# Shaping a minibinder against 8-oxo-dGTP diphosphatase

The target was 8-oxo-dGTP diphosphatase from Bacteria candidate phyla.

Target sequence: MSDQIDISKLHSVIVNAVVEKDGKILISQRSFDEGHEGGKWTIPGGKIDKTERNIFNIVEKTCAREVDEKTGIKIKEDVQLITNNTFIRSNGQHVIALICLCHWESGEALTLKDTIGVK

Starting binder: SDREWLRKFFQTLINVINRGIATPEVMKGLFALYREAKKDPAKYLDKLDELLELLDDDDIDEVEEILEEFAENDPDNELEGVRVQ

Computed backbone of the complex, before any changes:
């Protein structure tokens, strides 16, 4: 009996960070080669960080890293899990998305078409 | 509670993004809805339920129409964001 990886039995865990500042929500836009109206809008997110040891607050830390890497924005430490979703990628992998409320602390975001700033 | 409207709003937001209908006007509508619901959550719970039911029923055109109407009723609404490479 060989150890085979059945993609349909694997879960990937991601976070989505809904970053609020003064009643506004941070969104970002991916550039696509086709680009006639710009890409669709989305929110920062990505896979939960891998760790080599037991640590607390991995969801919060992942939200902070993803937001910082993708937008340059720093968020406050108070991250709240609000809801969750599941979907299946085209390769059969099941995804669990943790949808979190985050709060802007510092930094400004830029867009390709217009400037600027989360308000 | 305060978290019920927020949960429903986040579910609406993620649904719109995942279905690929997060156009500038739809997102402006979501921003307007967010601001209004934050001020008076009880007033907008039924609207959030309606949006979620329409999304569940795959009535995308009606979802877009509702959200675009919110955008039209907030003329100072500007969309802000960042491009991710």

All structures and changes in binding here were predicted by a computational model, not measured.

## Helix 1 and the loop beyond it

The first step made the swaps F10P+I17A+A22V+K38M in the starting binder, our initial reference, and the model found the result far less likely to bind. Binder F10 had rested against the target's hydrophobic V18, I82, I99 and L101. Proline probably gave up that fit and disturbed helix 1, but the variant could not be placed reliably and no one swap could be blamed.

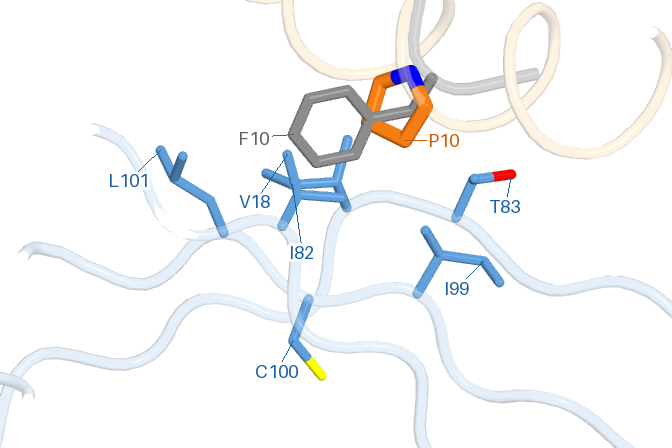
F10P is overlaid on the earlier pose, with the old side chain gray, the new one orange and target residues, including V18, I82, I99 and L101, blue. Throughout, dashed lines are the polar contacts of just the one model drawn; the discussion ignores those that don't recur across predictions.

Next came Q11S+I17V+E78D+V82I, which was less likely to bind, by the model. In helix 1, the shorter S11 lost a hydrogen bond to target T83, and V17 no longer reached target I43. The pose shifted, and binder position 82 lost its backbone bond to target Q29. Binder position 78 had no lasting contact either way.

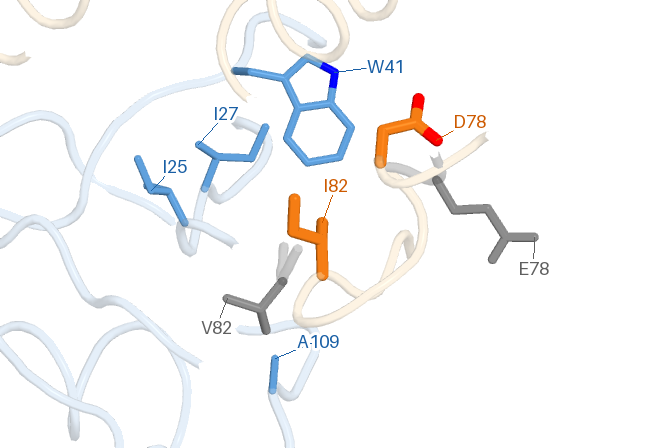
V82I and E78D appear near target I25, I27, W41 and A109, with the old binder overlaid on the new pose.

With F9L+I14P+N18D+E80D, the predicted likelihood of binding fell sharply. Binder L9 lost target I25, while P14 kept target I99 but lost N16. In the shifted pose, binder D80 gained a salt bridge to target K24, perhaps too little to offset a proline within helix 1.

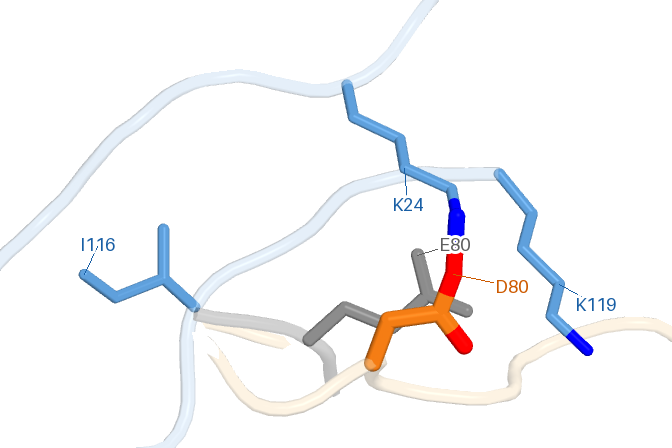
E80D is shown with target K24, I116 and K119, the old binder overlaid on the new pose.

A22Y+R35T left the binder about as likely to bind in the model, so the start remained the reference. Its loop residue Y22 lay against target K40 and W41, but the pose moved and the loop's backbone bonds to those residues disappeared, possibly an even trade. Binder position 35, in helix 2, only grazed the target before and after.

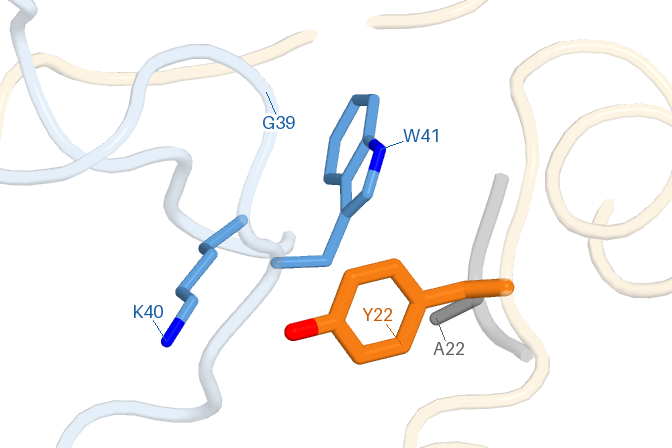
A22Y is shown beside target G39, K40 and W41.

## The strand and helix 2

The step P24E+E80F made binding more likely, by the model, and became the reference. On the binder's strand, E80 had hardly met the target. F80 settled among target K21, K24, I25, L26 and A109 and formed a backbone hydrogen bond with I27. Lysines have long hydrocarbon stems, so even this charged patch could suit an aromatic ring. Binder position 24, in helix 2, loosened its contact with target W41, making F80 the likelier contributor, although neither swap was tested alone.

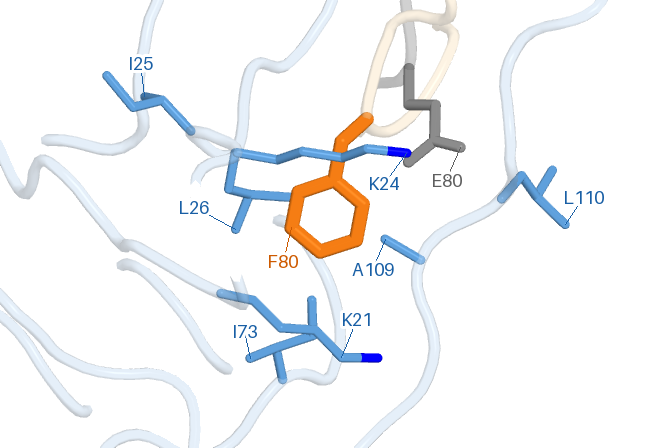
E80F is shown among target K21, K24, I25, L26 and A109.

F10I+F80K was predicted less likely to bind than this new reference. Binder I10 fell short of target L101, and K80 put a positive charge beside target K24 while surrendering most of the ring's contacts. The strand also lost backbone bonds to target I27 and Q29.

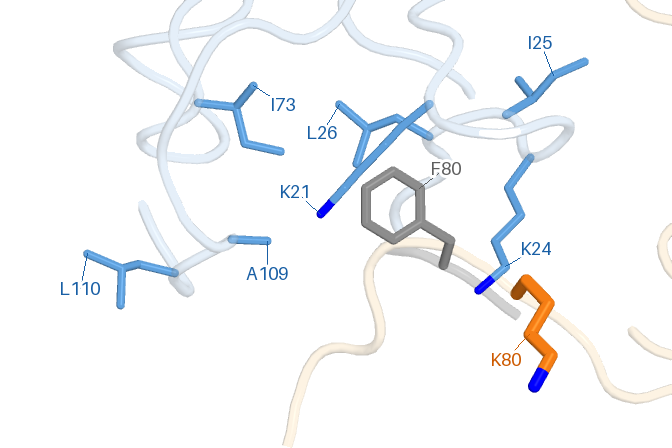
F80K is shown among target K21, K24, I25, L26 and A109.

For R19H+Y34D, the modelled chance of binding dropped. Y34, on the binder's helix 2, had hydrogen-bonded to target E20 and covered G23 and I25. Aspartate, short and carrying the same charge as E20, held no contact. The pose shifted and binder K38 lost its salt bridge to target E20. Binder position 19 stayed off the interface, which pointed toward the tyrosine's loss as the cause.

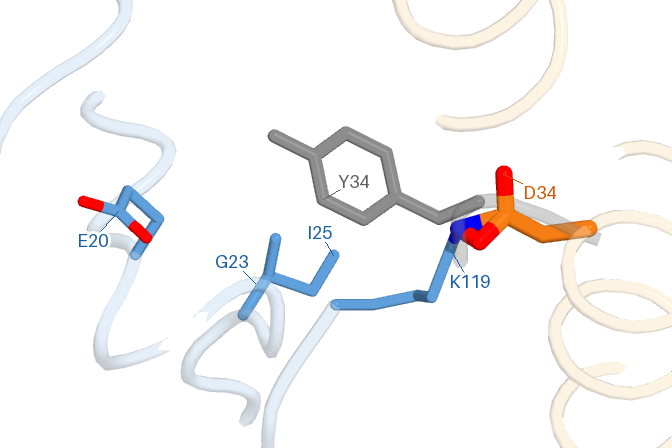
Y34D is shown with target E20, G23, I25 and K119.

The swaps F9E+I17V+Y34H+V82S gave a design the model considered far less likely to bind. Binder positions 9 and 34 both left target I25, with H34 turning up against target I116 and G117 in a displaced pose. Binder S82 lost the backbone pairing with target I27 and Q29, and V17 lost target I43. Trading several hydrophobic side chains for polar ones plausibly undid the fit.

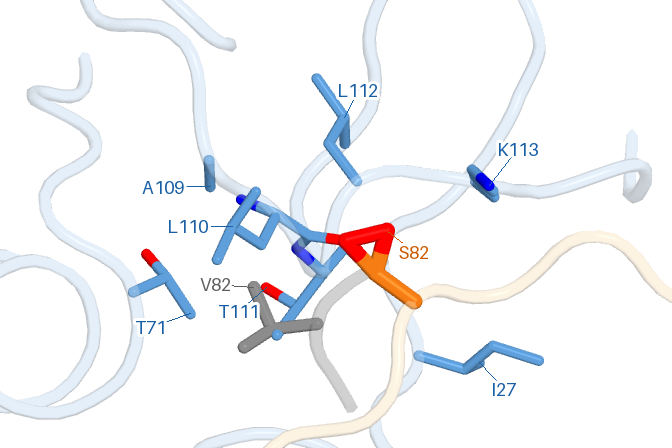
V82S is shown near target I27, T71, A109 and L110.

Then came F10I+A22K+T23V+L79V, and binding was predicted to be less likely. Binder I10 lost target V18 and L101, suggesting again that isoleucine could not fill the ring's place. Binder V79 only brushed target I27 and lost its backbone bond to L112. In the binder's loop, K22 gained a hydrogen bond to target G38, but V23 let go of target K40.

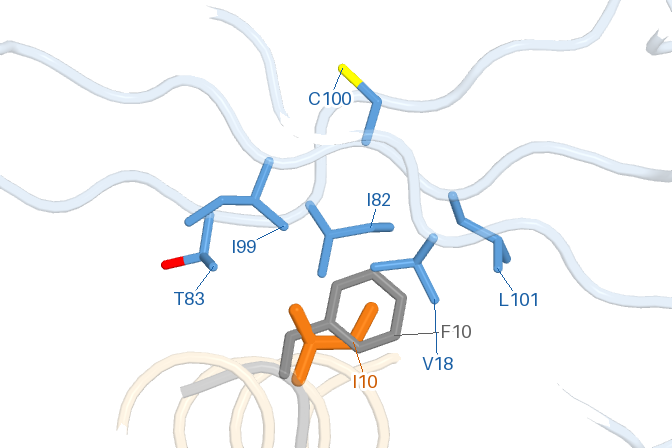
F10I is shown against target V18, I82, I99 and L101.

R3E+E24K+L79V+F80A also lowered the computed likelihood of binding. The binder's smaller V79 and A80 gave up their predecessors' side-chain contacts, along with backbone bonds to target L112 and I27. Binder E3 lost a hydrogen bond to target Q80, and position 24 stayed marginal. The trimmed strand seemed the most plausible cause.

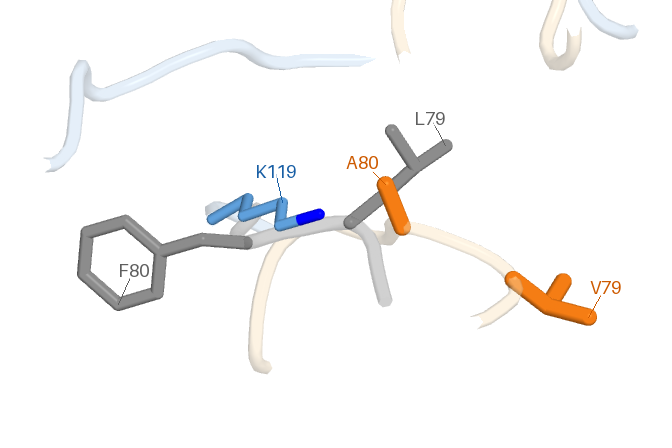
F80A and L79V appear with target K119, the old binder overlaid on the new pose.

## Around the target's K40 and E20

After I14M+G20D, the model saw binding as neither more nor less likely. Binder M14 met target N16 and I99 just as isoleucine had. In the loop, binder D20 kept the backbone bond to target K40 and added a salt bridge, but it also sat near the target's negative E37. Attraction and repulsion may have cancelled.

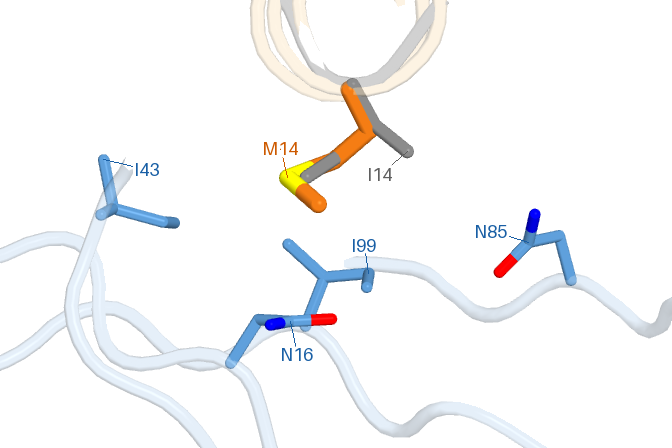
I14M is shown with target N16, I43, N85 and I99.

The step L6F+A22V+Y34P+E78G made binding far less likely, by the model. In the reference, these binder positions had touched target I82, W41, E20 and T111, respectively. No dependable pose emerged, so new contacts could not explain the fall. Proline at 34 was a reasonable suspect, removing the tyrosine and probably distorting helix 2.

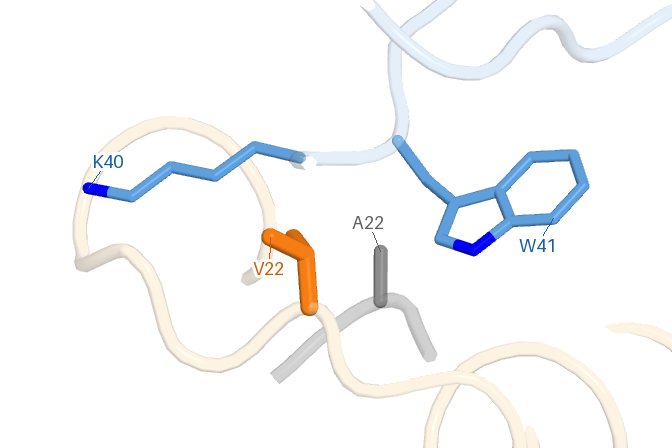
A22V is shown beside target K40 and W41.

With K38R+F80Y, the predicted chance of binding held about level. Binder R38 preserved the salt bridge to target E20, while Y80 kept target K21, K24 and L26 and the backbone bond to I27. Conserving the charge and the ring apparently sufficed. The reference still carried only P24E+E80F.

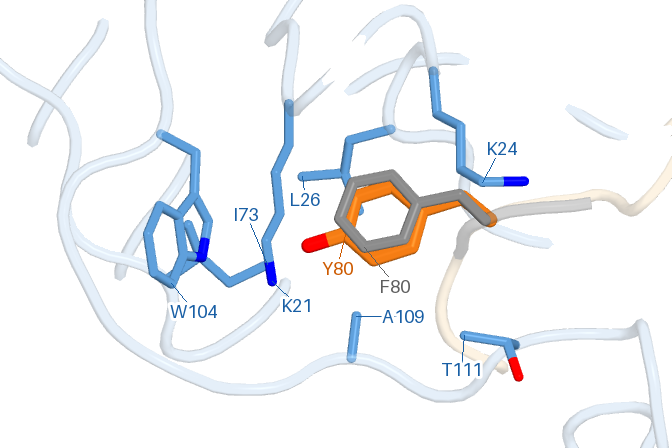
F80Y is shown among target K21, K24, L26 and W104.

## The C-terminal strand and its flanking loops

R3E+E25K+F31M+V84N came out more likely to bind in the model, and all four swaps entered the reference. Their own contacts did not explain why. Binder E3 lost its hydrogen bond to target Q80, K25 stayed clear of the interface, and M31 kept target I25 but lost I27. Binder N84 met target Q29, R30 and S31 as valine had. Its neighbor R83 did gain a hydrogen bond to the backbone of target K113, which may have helped.

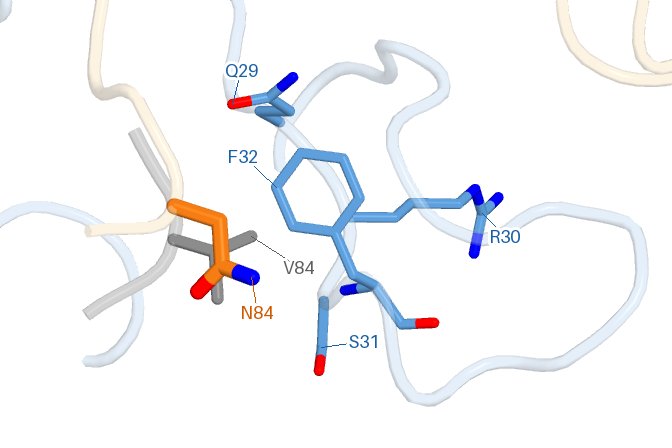
V84N is shown alongside target Q29, R30, S31 and F32.

D61E+G81A made little difference to the modelled likelihood of binding and was not kept. Binder position 61, in helix 4, had no lasting target contact. The binder's A81 touched target I27 and W41, but the strand lost backbone bonds to target L110 and L112, perhaps offsetting what the methyl group added.

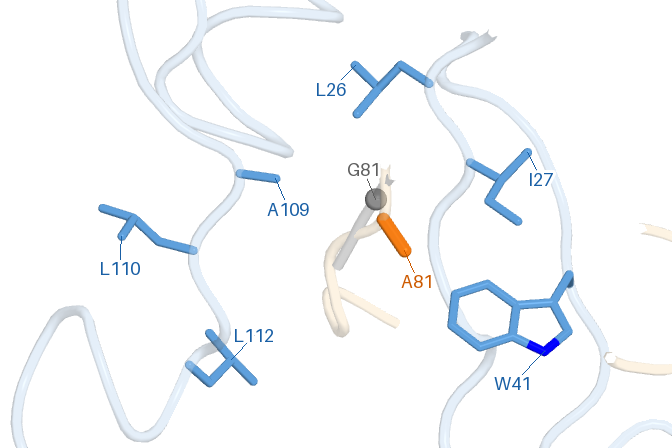
G81A is shown near target I27, W41, L110 and L112.

By the model, E24V+L79Y was less likely to bind. Binder V24 gained contact with target W41, but Y79 left target I27 and L112 for I116. The binder also lost hydrogen bonds to target L112, K113 and Q29, suggesting that the strand sat better with leucine's shape at 79.

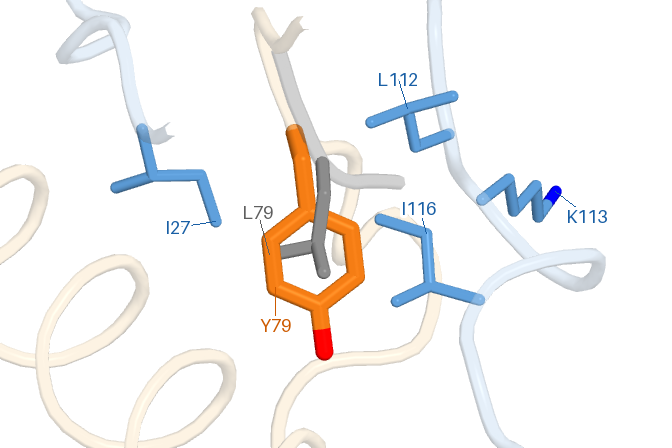
L79Y is shown with target I27, L112, K113 and I116.

Under I17V+Y34P+E78P+Q85L, binding became far less likely in the prediction. Binder P34 held no contact, and K38 lost its salt bridge to target E20. Binder P78 gave up a salt bridge to target K24, V17 again missed target I43, and L85 merely brushed target S31. The damage was too widespread to assign to one swap.

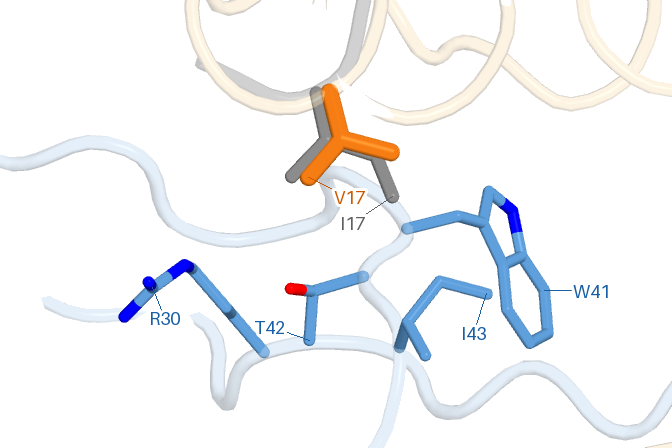
I17V is shown with target R30, W41, T42 and I43.

R35H+G81I+V82D+R83W reduced the computed chance of binding. The pose shifted, and binder W83 found a broad surface that included target V19, L26 and W104. Yet binder I81 and D82 lost the backbone pairing with target L110, I27 and Q29, while H35 stayed peripheral. A large new side-chain contact apparently could not replace a paired strand.

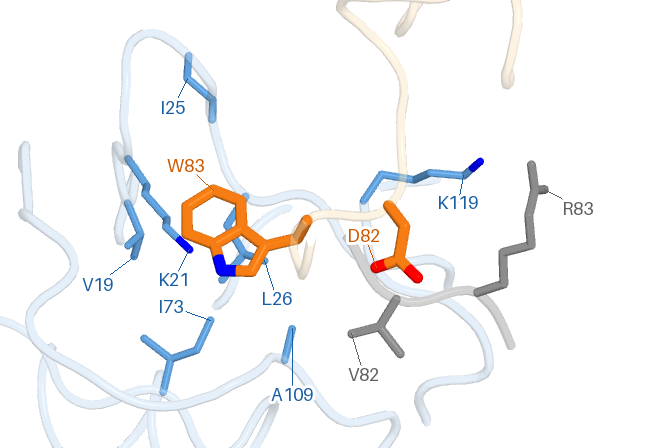
R83W and V82D appear near target V19, K21, L26 and K119, with the old binder overlaid on the new pose.

## The whole interface

The best design combined P24E+E80F with R3E+E25K+F31M+V84N and was, by the model, far more likely to bind than the start.

Final binder: SDEEWLRKFFQTLINVINRGIATEKVMKGLMALYREAKKDPAKYLDKLDELLELLDDDDIDEVEEILEEFAENDPDNELFGVRNQ

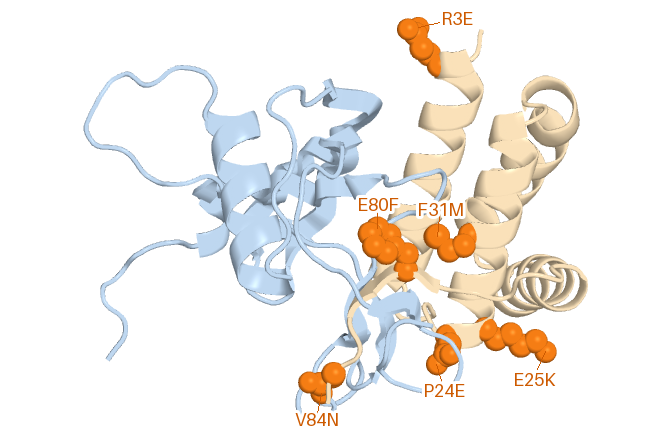
The final complex is shown with the target pale blue, the binder pale orange and the side chains that differ from the start as orange spheres.

What did this target want? Because swaps always came in groups, the answers were inferences. On the binder's helix 1, the predictions favored a hydrophobic face: F9 against target I25, F10 against target V18, I82, I99 and L101, isoleucine or methionine at 14, and isoleucine at 17 to reach target I43. On helix 2, they favored Y34 and a positive residue at 38, both engaging target E20.

Along the binder's strand, they favored leucine at 79, an aromatic ring at 80, glycine or alanine at 81 and valine at 82, with the backbone paired to target I27 and Q29. They disfavored designs that put proline within the contacting helices, shrank the hydrophobic anchors or replaced them with charges, or gained side-chain bulk at the expense of the strand's hydrogen bonds.